# Interface edits in a nanobody against a bacterial carrier domain-containing protein

Target, a bacterial carrier domain-containing protein: MKHEQLVREFFARNAASSLPEGQDGLDVYYLDAGLIDSFGIVTMISDFESALGITFTAEDMQSYEFQTVGGLIGILDRLAASSAA

Starting nanobody (VHH): QVQLVESGGGLVQAGGSLRLSCAASGRTDILYAMGWFRQAPGKEREFVAAIELSGGSTYYADSVKGRFTISRDNAKNTVYLQMNSLKPEDTAVYYCAAAIMIGDPRRESYYIYWGQGTQVTVSS

Folding the sequences together gives this model.
């Protein structure tokens, strides 16, 4: 997972509580768990698009993967790899 | 990214009808669902109705089933709430909201974009 640290740093800066370490943190449903609110989602999208030069698609955002920390990392890894190609 | 603008609110007598509109602009291709919430003075904001934009599935609060109908016009990125058989208890500020993620359409936290609200007042 190339972008795990980037994502964990985002949540460290912006979340109401800390993520568990390891796989337990990756399985967190960050909006449902209250880690960030709806305003935080807007910030998250903007920050990652700017930092990585990527654009989230509707398909990405509406996927089940987009709901968890680990799934989000996977989407970022895929989008960043496509952009670099 | 996305702006929501409500319209159609106003004063109406009990038993009457109103149609609310919510126009979405900006990056509307990312929207998964749109819905309506309402807040009466001194009460918590509550779910009214929602529609999934790709599948057309609709959801209603029990208090409005059979009286309110949510619909959409994809050509204008607009969602409508047809409110029939209005009661004084329907008096509230009605908010349009939009979600980009799959989730529970009845939960307030599901929606990340919100309009400014439109007042609906139902007189006896």

The site is largely helical, with nonpolar side chains flanked by polar and acidic ones. In CDR1, binder Arg27 pairs with target Glu49, while Ile30 and Tyr32 lie against target Met61 and Gln62, respectively. CDR3 extends from target Asp32 across Ser38, Ile41 and Val42 to Met61, Gln62, Phe66 and Gln67. Numbering is sequential along each chain, not by an antibody scheme.

All structures and binding changes are computed, with outcomes scored from predicted complexes rather than measured experimentally. Each variant is built on and compared with the incumbent, the best design so far.

## I102T + I112Y

Binder Ile102 touches target Gln62 and makes a backbone hydrogen bond to Gln67; binder Ile112 covers target Ser38, Ile41 and Val42. Predicted binding is weaker with both replaced. The variant has no reliable pose. Threonine may offer too little nonpolar surface, or tyrosine may be too bulky.

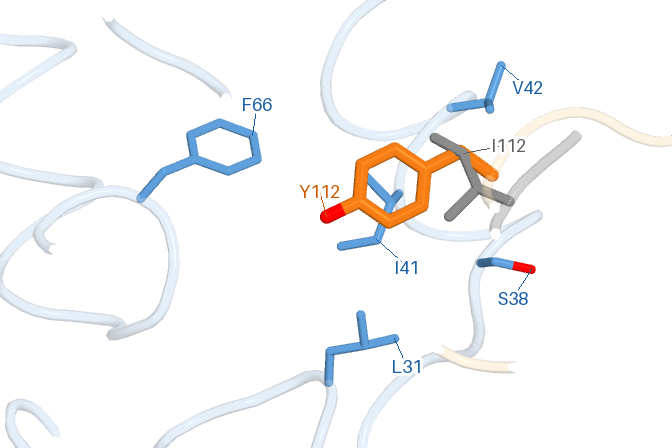
I112Y near target Ser38, Ile41 and Val42, with the old side chain gray, the new one orange and target residues blue. Only one of the repeated predictions is pictured each time, with dashes for its possible hydrogen bonds; a bond that most other predictions lack is treated as absent in the text.

## D29Y + S109K

Binder Asp29 grazes target Ala58, and binder Ser109 grazes target Leu31. The pair is predicted to improve binding and becomes the incumbent. Tyr29 remains peripheral, but Lys109 rests against target Asp32 and hydrogen-bonds to its backbone, while binder Tyr110 also gains contact with Asp32. A long, positive side chain plausibly suits this acidic edge, although neither edit is tested alone.

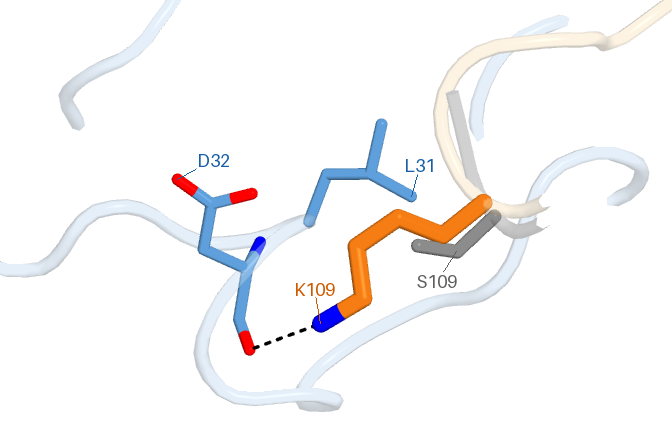
S109K beside target Leu31 and Asp32.

## R27Y + Y111F

Binder Arg27 forms a salt bridge with target Glu49 and a hydrogen bond to the Phe56 backbone; binder Tyr111 only brushes target Ser38. Predicted affinity is much lower, and no dependable pose emerges. Tyrosine cannot replace arginine's charge, making the salt bridge the likelier loss, though removing the Tyr111 hydroxyl may contribute.

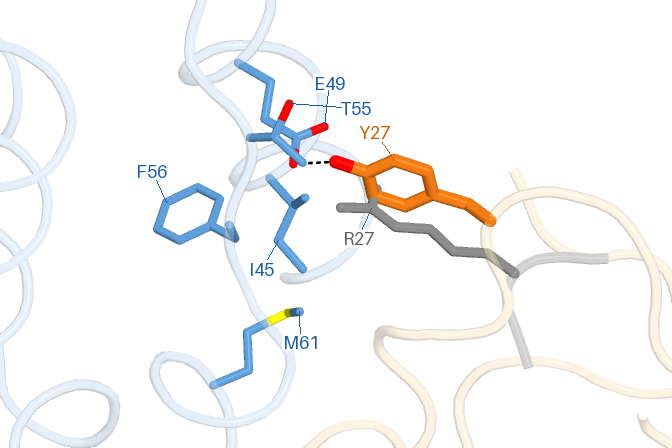
R27Y with target Ile45, Glu49 and Phe56.

## I30M + I102W

Binder Ile30 contacts target Met61 and hydrogen-bonds through its backbone to Gln62. In the incumbent, binder Ile102 touches target Gln62 and Tyr64 and retains its bond to Gln67. This variant is inferior by the score. Met30 keeps the Met61 contact but loses the hydrogen bond. Trp102 preserves the isoleucine's contacts and adds a bond to the Gln62 backbone, while binder Tyr29 gains one to the target Phe56 backbone. These gains leave the decline poorly explained by contacts.

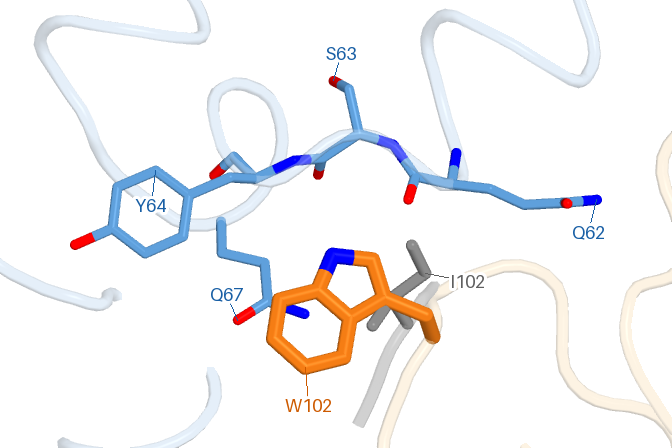
I102W among target Gln62, Tyr64 and Gln67.

## I30V + L31M

These edits shorten binder Ile30, against target Met61, and replace binder Leu31, which skims target Gln62. Predicted binding is essentially unchanged, so the incumbent stands. Val30 keeps both the Met61 contact and the backbone bond to Gln62, and Met31 remains marginal. Conservative nonpolar replacements appear to be tolerated here.

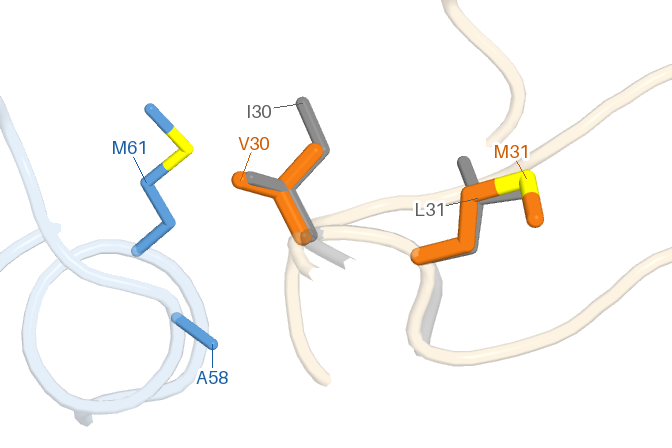
I30V + L31M near target Ala58 and Met61.

## M101E + I102V

Binder Met101 nestles among target Leu31, Ile41, Phe66 and Gln67, with binder Ile102 alongside at target Gln62 and Tyr64. The combination is computed to be strongly unfavorable. The variant cannot be placed with confidence. Burying a carboxylate in methionine's mostly nonpolar surroundings would be costly, although the shorter Val102 may share responsibility.

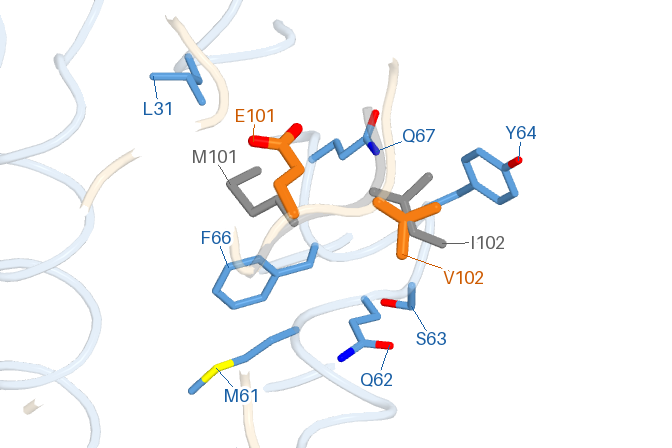
M101E + I102V laid onto the incumbent's pose, near target Leu31, Gln62, Phe66 and Gln67.

## A99Q + I102L

Binder Ala99 has no persistent target contact, whereas binder Ile102 meets target Gln62, Tyr64 and Gln67. Predicted affinity is higher, and both edits are carried forward. Gln99 makes no lasting contact either. Leu102 stays against Gln62 and Tyr64 without the backbone bond to Gln67, and binder Ile100 loses contact with target Met61. The contacts do not explain the gain; either edit might act through CDR3 conformation.

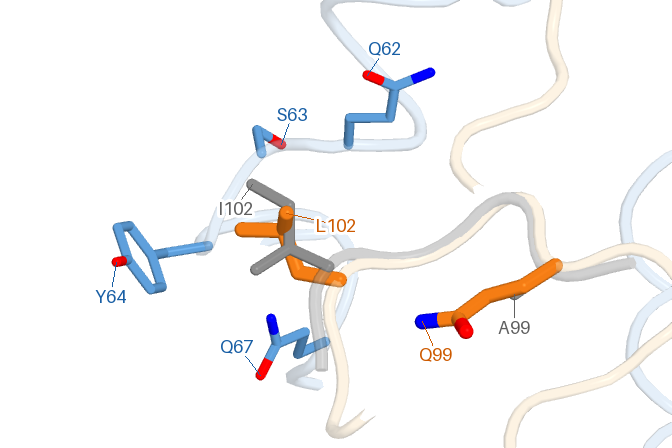
I102L + A99Q with target Gln62, Tyr64 and Gln67.

## Y110F + I112V

Binder Tyr110 lies against target Leu31 and Asp32 and hydrogen-bonds to the latter; binder Ile112 spans target Ser38, Ile41 and Val42. The variant is about level by the score and is not adopted. Phe110 loses the hydrogen bond, and Val112 no longer reaches Val42. Meanwhile, binder Arg107 gains a salt bridge to Asp32 and binder Tyr111 a backbone bond to Ser38, possibly offsetting those losses.

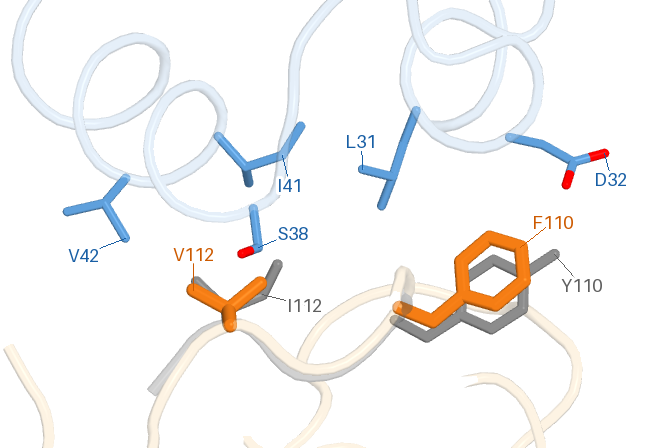
I112V + Y110F with target Leu31, Asp32, Ser38, Ile41 and Val42.

## I112N

A polar amide replaces binder Ile112, which covers target Ser38, Ile41 and Val42. Predicted binding is much stronger, making this the incumbent. Asn112 trades those contacts for a hydrogen bond to the Ser38 backbone. Binder Tyr111 also bonds to Ser38 through its own backbone, and binder Ile100 regains target Met61. A short amide seems to satisfy exposed backbone that isoleucine can only cover, perhaps seating the whole loop better.

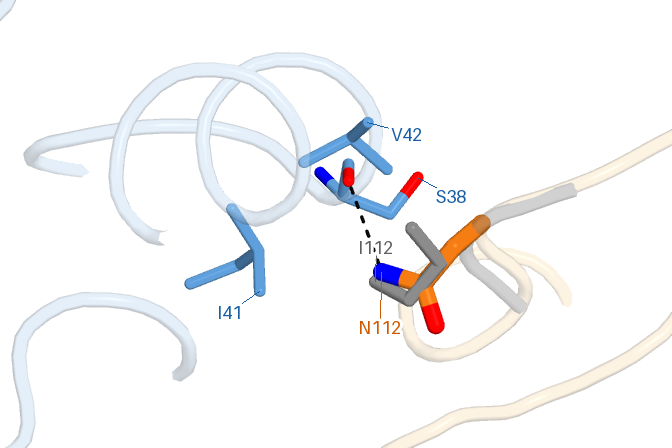
I112N beside target Ser38, Ile41 and Val42.

## I100Y

Binder Ile100 sits against target Ile45 and Met61. Tyrosine here is predicted to impair binding severely. The ring keeps those contacts and also reaches target Ile41 and Val42, but binder Lys109 loses its bond to the target Asp32 backbone. The added bulk may displace CDR3, so broader local contact need not mean a better overall fit.

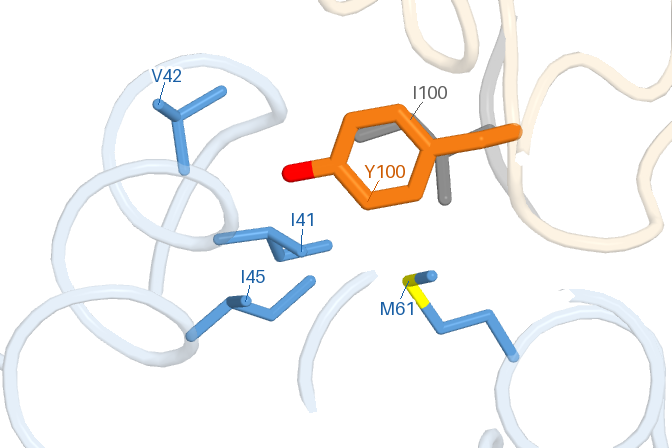
I100Y among target Ile41, Val42, Ile45 and Met61.

## Y110S + N112K

Binder Tyr110 engages target Leu31 and Asp32, and binder Asn112 bonds to the target Ser38 backbone. With both replaced, predicted affinity is far lower and the pose is uncertain. Serine lacks the ring's surface and reach, while lysine is probably too long to reproduce asparagine's bond. Their separate effects are unresolved.

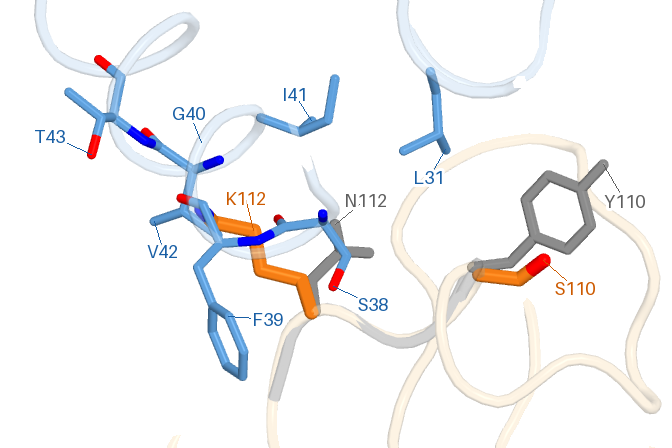
N112K + Y110S laid onto the incumbent's pose, near target Leu31, Ser38, Ile41 and Val42.

## Y113T

Binder Tyr113 leans on target Val42. The edit to threonine is computed to be unfavorable. Thr113 has no consistent target contact, although binder Asn112 gains nonbonded contact with target Ser38. The smaller side chain probably cannot reach the nonpolar surface that the ring covers.

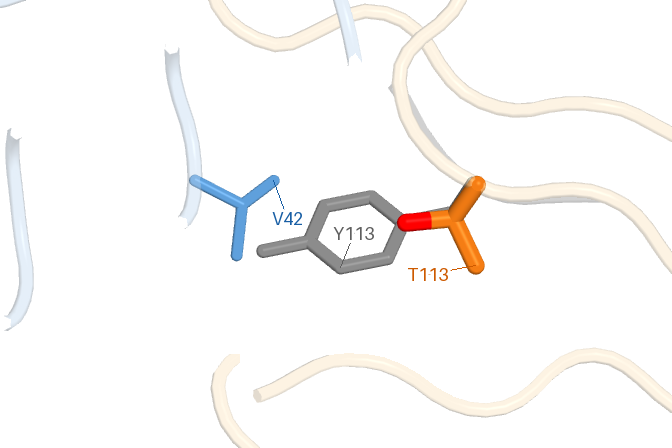
Y113T beside target Val42.

## N112V

Valine replaces binder Asn112, the hydrogen-bond partner of the target Ser38 backbone. The result is inferior by the score. Val112 touches target Ser38, Ile41 and Val42, much as isoleucine does, but its side chain cannot hydrogen-bond. This single edit supports the inference that the polar bond is worth more than nonpolar coverage here.

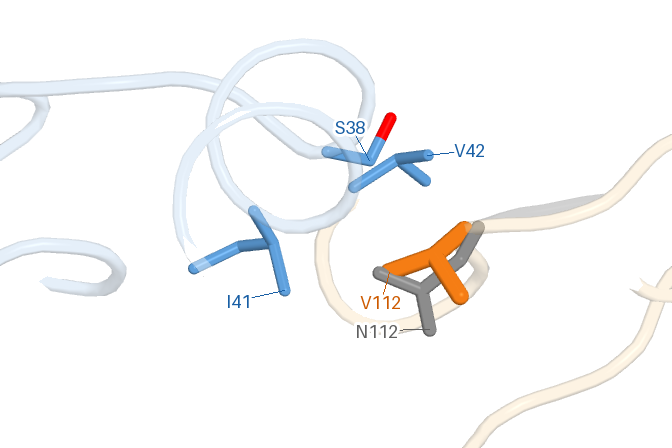
N112V with target Ser38, Ile41 and Val42.

## Y110F + N112I

Binder Tyr110 and Asn112 hydrogen-bond to target Asp32 and Ser38, respectively. Predicted binding is weaker for this pair. Phe110 remains against target Leu31 and Asp32, and Ile112 touches Ser38 and Ile41, but both bonds disappear. Binder Tyr111 also loses its bond to Ser38, and binder Met101 its contact with Ile41. Asp32 gains a salt bridge from binder Arg107 and contact from Lys109, apparently too little to compensate.

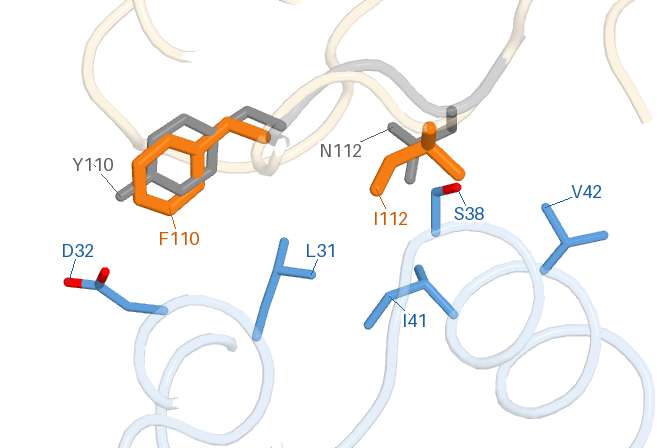
N112I + Y110F with target Leu31, Asp32, Ser38 and Ile41.

## L31Y + M101L

Binder Leu31 lightly touches target Gln62, while binder Met101 fits among target Leu31, Ile41, Phe66 and Gln67. These edits are predicted to impair binding greatly, and no convincing pose results. Branched leucine may fit poorly where flexible methionine sits, but the larger Tyr31 could also be responsible.

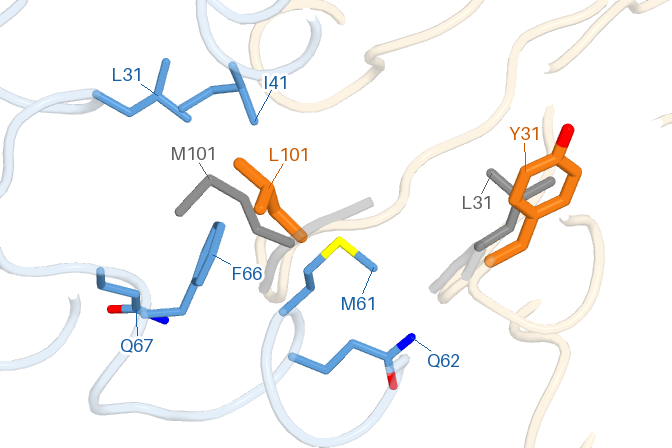
M101L + L31Y near target Leu31, Ile41, Gln62 and Phe66.

## L31Y + Y111N

Binder Leu31 is at the fringe of target Gln62, and binder Tyr111 bonds to target Ser38 through its backbone. Predicted binding is far weaker. Tyr31 stays marginal and Asn111 keeps the bond, so the contacts offer no explanation. Both variants containing L31Y fare very poorly, which casts suspicion on that edit without isolating it.

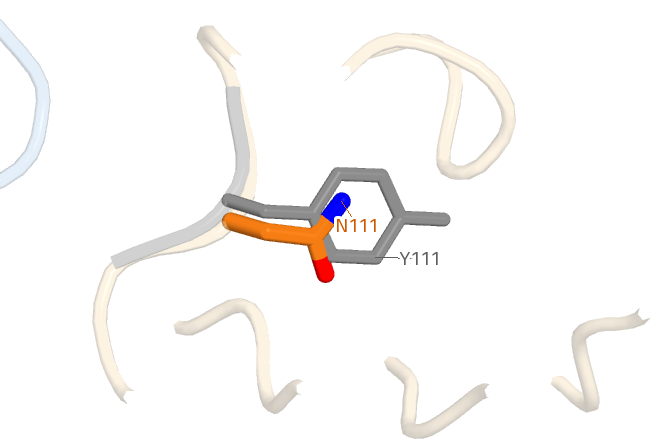
Y111N, with no target residue close enough to be drawn.

## Final design

The best design carries D29Y + A99Q + I102L + S109K + I112N. Its predicted binding is much stronger than that of the starting nanobody, and its interface is modelled with confidence.

Final sequence: QVQLVESGGGLVQAGGSLRLSCAASGRTYILYAMGWFRQAPGKEREFVAAIELSGGSTYYADSVKGRFTISRDNAKNTVYLQMNSLKPEDTAVYYCAAQIMLGDPRREKYYNYWGQGTQVTVSS

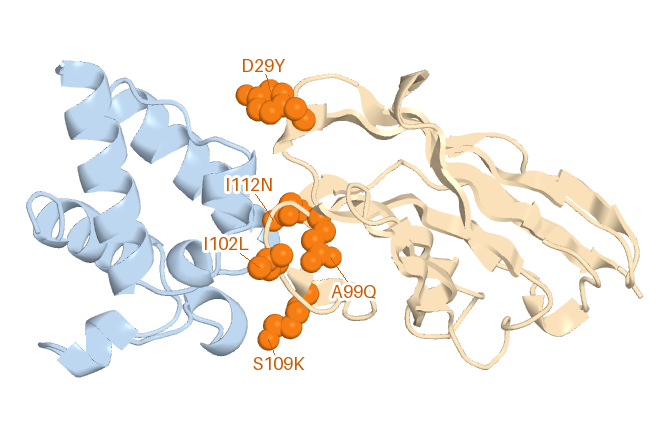
The final complex, with the target pale blue, the binder pale orange and side chains that differ from the start as orange spheres.

## What the target wants from a binder

The predictions favor a nonpolar center bordered by well-placed polar groups. Centrally, they favor compact binder Ile100 against target Ile45 and Met61, flexible Met101 among target Leu31, Ile41 and Phe66, and Leu102 against target Gln62 and Tyr64. A small aliphatic residue at binder position 30 suits target Met61. Binder Tyr113 supplies the reach to target Val42, and framework Trp114, never edited, contacts target Phe39.

The clearest polar preference is binder Asn112, whose short amide bonds to the target Ser38 backbone. The favored design also places binder Arg27 opposite target Glu49, and binder Lys109 and Tyr110 at target Asp32, though these assignments rest on paired edits.

Single edits argue against tyrosine at binder position 100, threonine at 113, and valine or isoleucine in place of Asn112. Paired edits counsel caution about losing Arg27, replacing Met101, truncating Tyr110, or placing tyrosine at binder position 31 or a large side chain at 112.